Engineer: How does a small helical binder cover exposed phenylalanines and leucines while accommodating the arginines, lysine and aspartate around them? That is the problem on this Hpt domain-containing protein from Lachnospiraceae.

The target reads: MTLQELYEKLGGNYEGILERFGKEERIQRFVLLFLKDDSYDLFLGEFEKQNISEAFRAIHTLKGVCMNLGFEALFAPVNEITEALRREDLQKGEEWKESLVSEYKRHIELIRKYERECHGC

The starting 64-residue minibinder reads: QRRRRVRELFRKIEELRRRYGFSSFGYRILIYLIEEVVRDGDEPALDIAENIVNYFLEELEEEQ

Predicted complex (target, then binder):
Amino acid sequence: MTLQELYEKLGGNYEGILERFGKEERIQRFVLLFLKDDSYDLFLGEFEKQNISEAFRAIHTLKGVCMNLGFEALFAPVNEITEALRREDLQKGEEWKESLVSEYKRHIELIRKYERECHGC
Amino acid sequence: QRRRRVRELFRKIEELRRRYGFSSFGYRILIYLIEEVVRDGDEPALDIAENIVNYFLEELEEEQ
Repeated sequence: MTLQELYEKLGGNYEGILERFGKEERIQRFVLLFLKDDSYDLFLGEFEKQNISEAFRAIHTLKGVCMNLGFEALFAPVNEITEALRREDLQKGEEWKESLVSEYKRHIELIRKYERECHGC
Repeated sequence: QRRRRVRELFRKIEELRRRYGFSSFGYRILIYLIEEVVRDGDEPALDIAENIVNYFLEELEEEQ
């Protein structure tokens, strides 16, 4: 699977990210670094404890990560939860949590498949 | 010139860490780009790192 094919499967913006980072080697490295990001797990933990401030910081960080990587499909639920928690609207945040979990898992699974198939990664 | 830009970039990264709780991912990306600047004199990498940092600082200003 190519990096462009990965982005197509993710529902991401490959052309935009290629323009931003200038070469595929950067994008590939940064996409694989996403597997090590801790903001998703931190968000889930703090959100389940109803620690709104810490959950907001975590999901807001994940929003920035999605924007930098062109993960537009994952950005959508992340942004909705960010805005909900900015308003301290836990109910609205909860409504989007299942979409976030589904998209995050889908992204991780596809990126791990890409990593396994990529020689020199 | 490059040395001054890199120092200013580190200052902005620290501001992001303080205000934003900057993730290990964001920090690793910026460190990687700075290493390309230092090791290879890669001016496009410095431009990219500055754009990323400035984008996040502008996001913080809009969200306050």

Analyst: Every structure here is computed, as is every verdict on whether a swap helps, harms or leaves binding alone; nothing is measured.

Engineer: What does p.Leu33Phe do in the binder's second helix?

Analyst: Predicted binding is much weaker. Leu33 rests against target Arg26 and Phe30, while the mutant yields no reliable pose. The ring may be too bulky there.

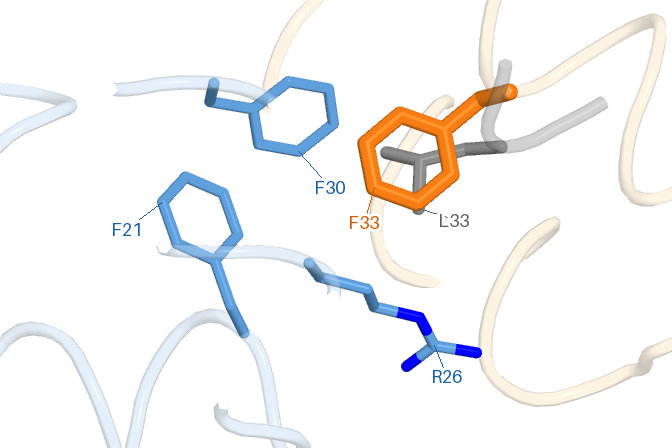
Binder p.Leu33Phe near target Phe21, Arg26 and Phe30, with the old side chain gray, the new orange and target residues blue. These views use one predicted model apiece and draw its polar contacts as dashes; some don't hold up in repeat predictions, and the text doesn't count them.

Engineer: What about p.Ile48Lys/p.Phe56Gln/p.Glu63Arg in the third helix?

Analyst: It scores far below the start, with no dependable pose. Originally Ile48 meets target Phe21 and Arg26, Phe56 covers target Gly64 and Asn68, and Glu63 pairs with target Lys63 and Arg86. Lost packing and charge repulsion could both contribute.

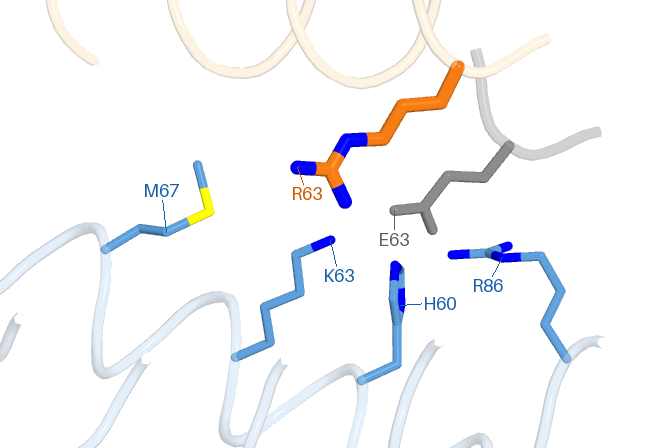
Binder p.Glu63Arg near target His60, Lys63 and Arg86.

Engineer: And p.Phe25Ile/p.Leu60Ile?

Analyst: Predicted binding is essentially unchanged, so the start stays. In helix two, Ile25 retains Phe25's contacts with target Leu33, Phe34, Asp37 and Val65, though not Leu69, suggesting an aliphatic group can serve. Binder position 60 hardly participates either way.

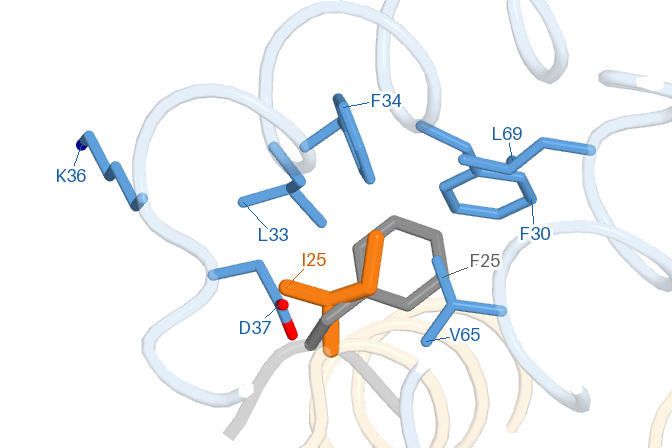
Binder p.Phe25Ile near target Leu33, Phe34, Val65 and Leu69.

Engineer: How does p.Ser23Asn/p.Ala45Gln/p.Ile48Thr fare?

Analyst: It badly underperforms in silico, and its placement is uncertain. The swaps alter loop residue Ser23, which hydrogen-bonds to target Asp37, Ala45, which grazes target Arg26, and Ile48's nonpolar contact with target Phe21. Their effects cannot be separated.

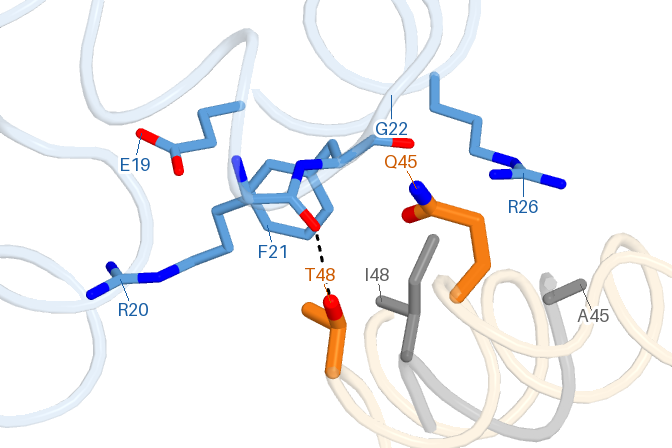
Binder p.Ile48Thr/p.Ala45Gln near target Arg20, Phe21 and Arg26.

Engineer: What comes of p.Arg28Glu/p.Ile29Met/p.Phe56Tyr?

Analyst: Predicted binding is much stronger, making this the running best. Glu28 still touches target Leu33. Flexible Met29 reaches beyond target Phe30 to Phe21 and Asn68, and Tyr56 trades packing for a hydrogen bond to that asparagine. Binder Glu36 also gains a salt bridge to target Lys23. The three swaps share the credit.

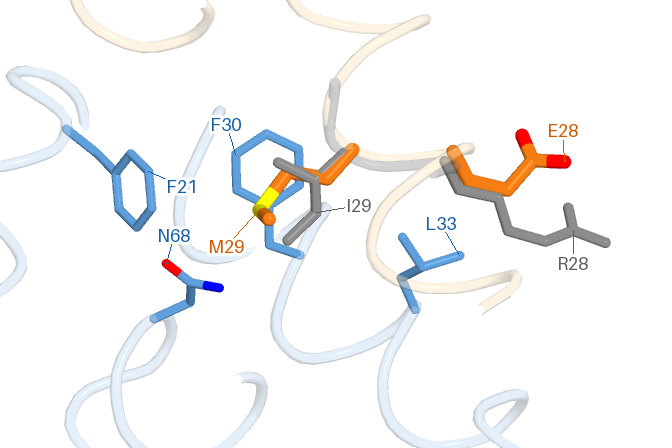
Binder p.Ile29Met/p.Arg28Glu near target Phe21, Phe30, Leu33 and Asn68.

Engineer: On that background, what does p.Asn51Arg do?

Analyst: It scores level with the running best and is not kept. Asn51, in helix three, has no lasting target contact, and arginine only brushes target Arg20.

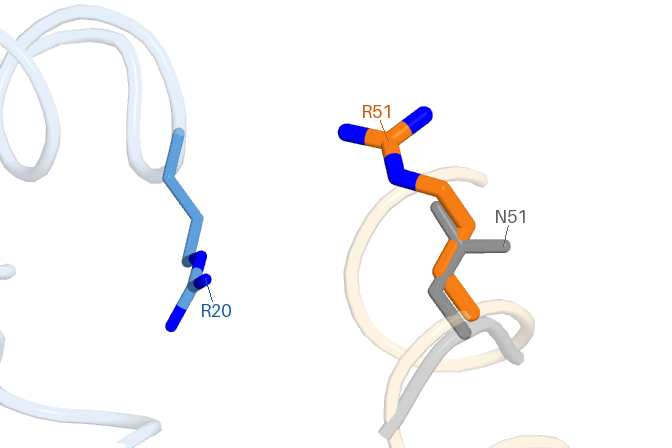
Binder p.Asn51Arg near target Arg20.

Engineer: And p.Pro44Ala/p.Glu62Arg?

Analyst: Predicted binding is about the same, and neither swap is retained. Both helix-three positions lack persistent target contacts before and after, which probably explains the tolerance.

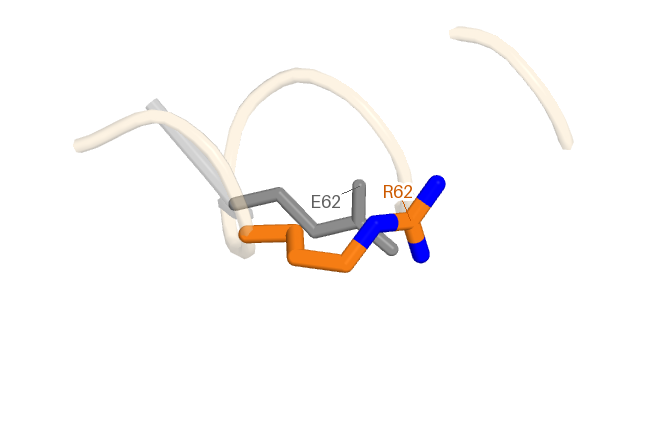
Binder p.Glu62Arg, with the old binder overlaid on the new pose and no target residue close enough to draw.

Engineer: What happens with p.Phe25Ser/p.Ile48Tyr?

Analyst: The pair is predicted to destabilize the complex greatly. Ser25 hydrogen-bonds to target Asp37 but abandons the hydrophobic patch. Tyr48 adds target Arg20 and Asn68 to its Phe21 contact, while binder Tyr56 loses its bond to Asn68. New polar contacts apparently cannot repay those losses.

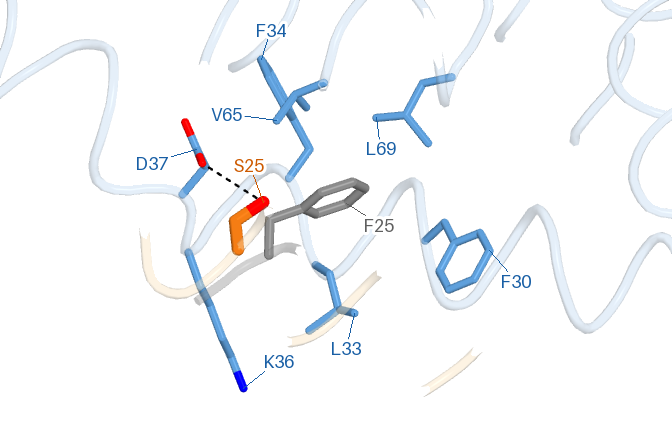
Binder p.Phe25Ser near target Leu33, Phe34, Asp37 and Val65.

Engineer: How does p.Leu33Phe behave in the running best?

Analyst: Predicted binding is sharply reduced. The ring extends leucine's contact with target Phe30 to Phe21 and Arg26, but binder Glu36 loses target Lys23. Touching more residues need not mean fitting better.

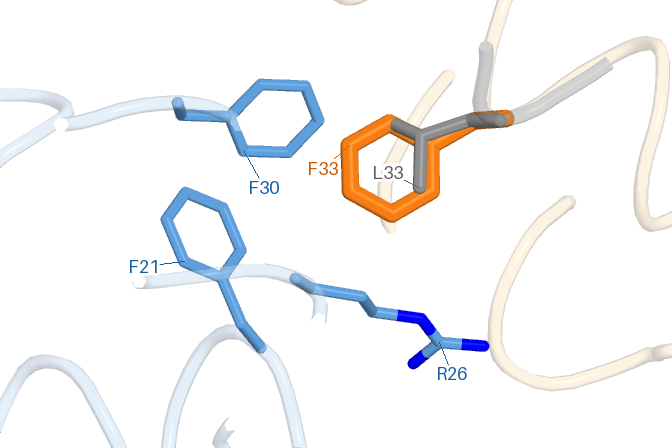
Binder p.Leu33Phe near target Phe21, Arg26 and Phe30.

Engineer: What about p.Leu33Tyr/p.Glu36Arg/p.Tyr55His?

Analyst: This mutant scores far below the running best and has no credible pose. It puts a ring where Leu33 meets target Phe30, reverses the charge that pairs with target Lys23 and Arg26, and changes the residue lying on target Met67. Crowding and repulsion are plausible causes.

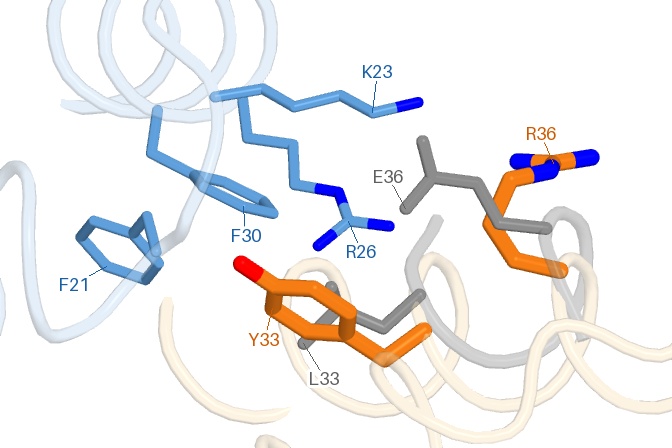
Binder p.Leu33Tyr/p.Glu36Arg near target Lys23, Arg26 and Phe30.

Engineer: And p.Tyr32Asp/p.Leu33Trp/p.Glu59Gln?

Analyst: Predicted binding is far weaker, and the new contacts cannot be modelled reliably. Beforehand, Tyr32 covers target Arg29 and Phe30, Leu33 shares Phe30, and Glu59 hydrogen-bonds to target His60. Placing a carboxylate and a bulky indole against that phenylalanine may be costly.

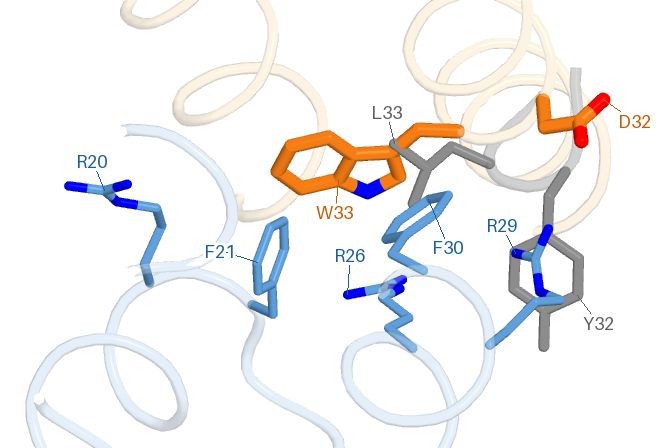
Binder p.Leu33Trp/p.Tyr32Asp near target Arg26, Arg29 and Phe30.

Engineer: What does p.Glu28Ala do alone?

Analyst: It underperforms the running best in silico. Alanine still touches target Leu33, while binder Glu36 loses its bridge to target Lys23. Glutamate's length or charge seems useful, although its direct contact does not show why.

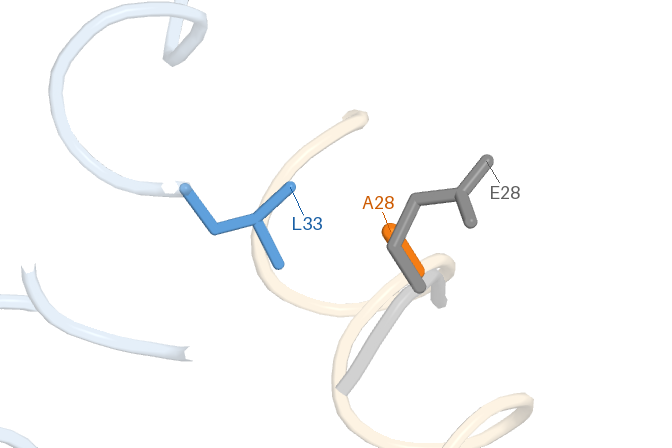
Binder p.Glu28Ala near target Leu33.

Engineer: How about p.Glu28Asp/p.Glu59Leu/p.Glu63Gln?

Analyst: Predicted binding is reduced. Asp28 stays against target Leu33, Leu59 replaces a hydrogen bond to target His60 with packing, and Gln63 keeps its His60 bond while reaching target Phe56. The lost bond or shorter acid might matter, but neither is isolated.

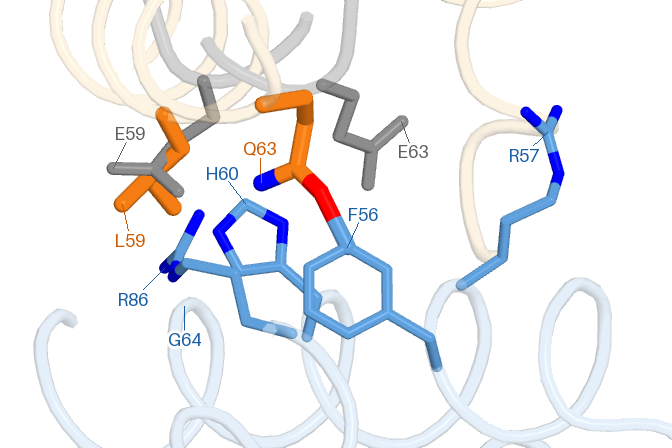
Binder p.Glu63Gln/p.Glu59Leu near target Phe56, His60 and Arg86.

Engineer: Where does p.Tyr32Trp/p.Glu36Leu land?

Analyst: It scores far below the running best. Trp32 preserves the contacts with target Arg29 and Phe30, but Leu36 cannot form glutamate's salt bridges to target Lys23 and Arg26. That is the clearest loss, though tryptophan's bulk may contribute.

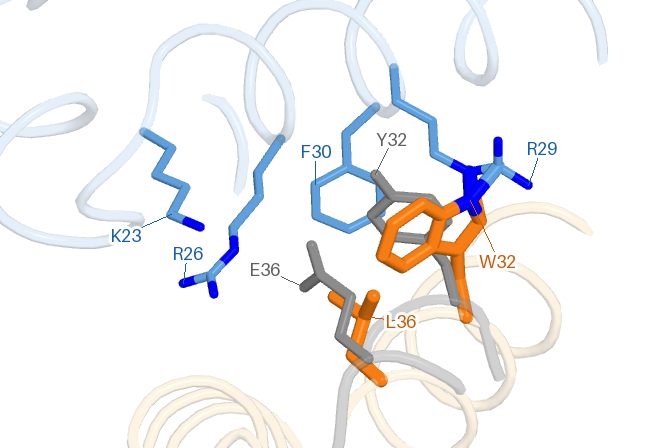
Binder p.Tyr32Trp/p.Glu36Leu near target Lys23, Arg26, Arg29 and Phe30.

Engineer: What is the result of p.Tyr32Ile/p.Tyr55Phe?

Analyst: It outperforms in silico and becomes the running best. Ile32 still covers target Arg29 and Phe30, while Phe55 spreads from target Met67 onto Gly64 and Asn68. The more hydrophobic pair may sit more snugly. Binder Glu36 loses target Lys23 here too, so that bridge appears dispensable.

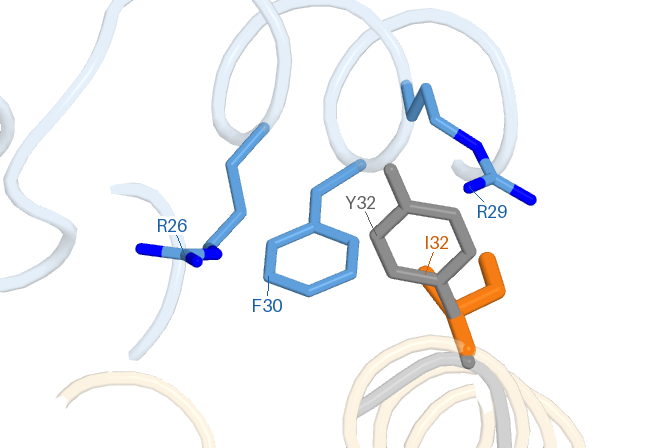
Binder p.Tyr32Ile near target Arg26, Arg29 and Phe30.

Engineer: From there, what does p.Met29Tyr/p.Glu63Trp do?

Analyst: Predicted binding is much weaker. Tyr29 adds target Phe21 to its Phe30 and Asn68 contacts. Trp63 exchanges polar links to target His60 and Arg86 for packing on Ser53, Phe56 and Arg86. Binder Phe55 and Tyr56 both lose target Asn68, suggesting the larger rings disturb the fit.

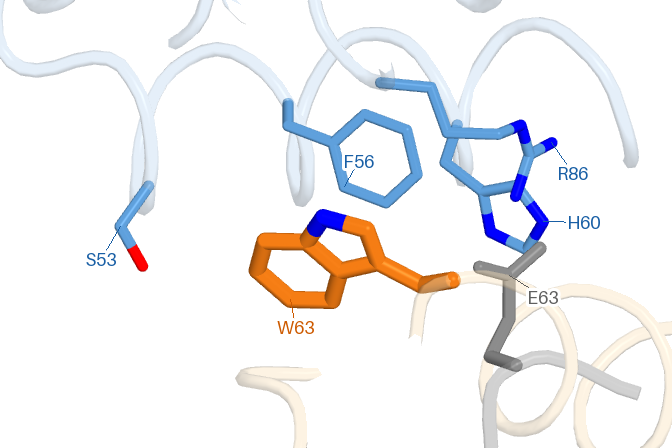
Binder p.Glu63Trp near target Ser53, Phe56, His60 and Arg86.

Engineer: And p.Phe25Ala/p.Glu36Leu?

Analyst: These swaps are predicted to destabilize the complex severely, leaving no trustworthy pose. They remove the ring covering target Leu33, Phe34, Val65 and Leu69, along with the acid now bridging target Arg26 and Arg29.

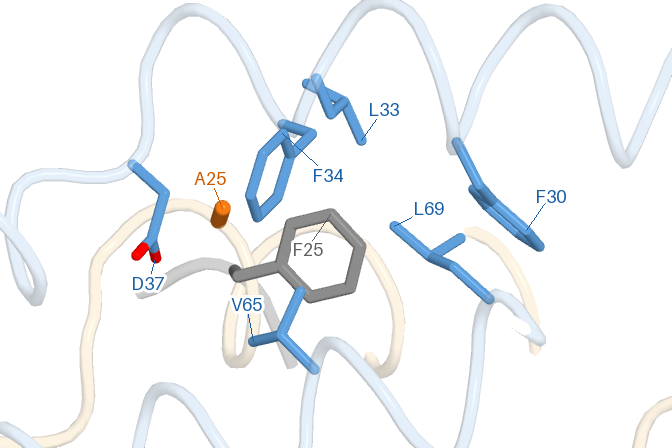
Binder p.Phe25Ala near target Leu33, Phe34, Val65 and Leu69.

Engineer: What about p.Phe22Ile, in the loop before helix two?

Analyst: Predicted binding is improved, and this becomes the running best. Neither residue holds a target contact, so the interface offers no explanation; an effect on loop shape is only a guess.

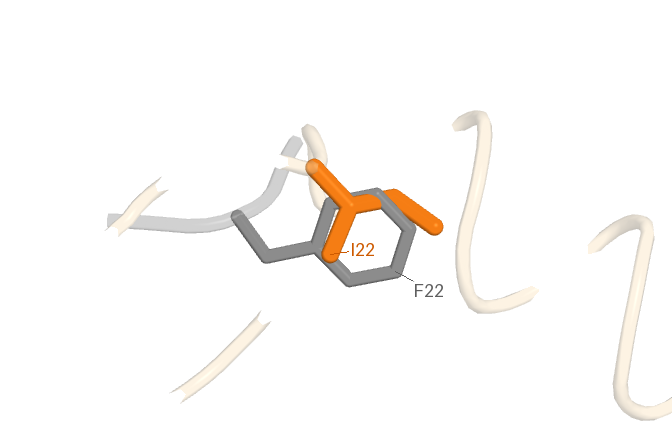
Binder p.Phe22Ile, with no target residue close enough to draw.

Engineer: How does p.Phe25Ala/p.Pro44Ala compare?

Analyst: It scores below the running best. Ala25 keeps target Leu33 and gains a backbone hydrogen bond to Asp37, but loses Phe34, Val65 and Leu69. Position 44 remains out of contact and tolerated alanine earlier, so the missing ring is the likelier cause.

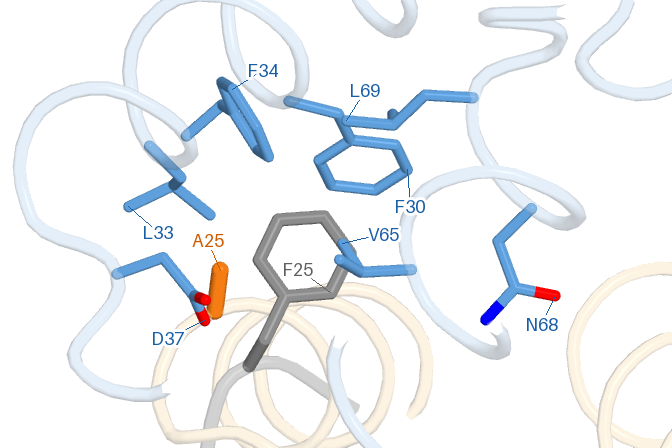
Binder p.Phe25Ala near target Leu33, Phe34, Asp37 and Val65.

Engineer: Which design comes out best overall?

Analyst: The one carrying p.Phe22Ile/p.Arg28Glu/p.Ile29Met/p.Tyr32Ile/p.Tyr55Phe/p.Phe56Tyr. Its predicted binding is far stronger than the start's, with a confidently modelled interface.

Its sequence is: QRRRRVRELFRKIEELRRRYGISSFGYEMLIILIEEVVRDGDEPALDIAENIVNFYLEELEEEQ

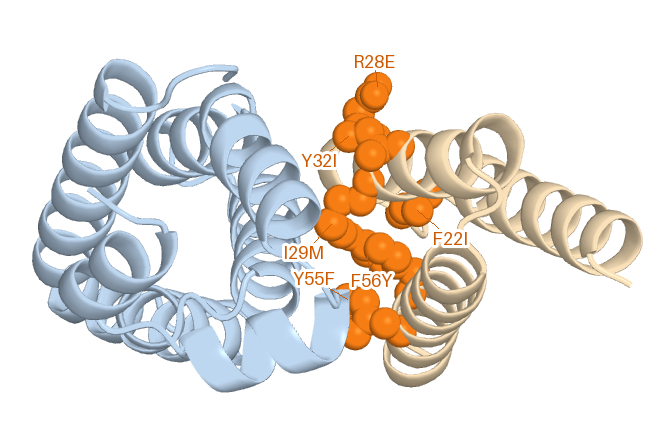
The final complex, with the target pale blue, the binder pale orange and side chains differing from the start as orange spheres.

Engineer: So what does this target want from a binder?

Analyst: The predictions favor a hydrophobic center with acidic edges. Binder position 25 needs a substantial nonpolar group, phenylalanine or perhaps isoleucine, over target Leu33, Phe34 and Val65. Binder Met29, Ile32 and Leu33 surround target Phe30, and Ile48 covers target Phe21. Binder Phe55 lies across target Gly64, Met67 and Asn68, with Tyr56 hydrogen-bonding to that asparagine. Several of these choices arrive together, so their individual worth is uncertain.

At the edges, binder Glu36 and Asp42 face the basic cluster of target Lys23, Arg26 and Arg29, while binder Glu59 and Glu63 meet target His60. Single swaps support glutamate over alanine at binder position 28 and isoleucine over phenylalanine at 22.

The predictions argue most clearly against an aromatic ring at binder position 33. With less certainty, because other swaps accompany them, they also disfavor small residues at 25, replacing Ile48 and removing the acid at 36.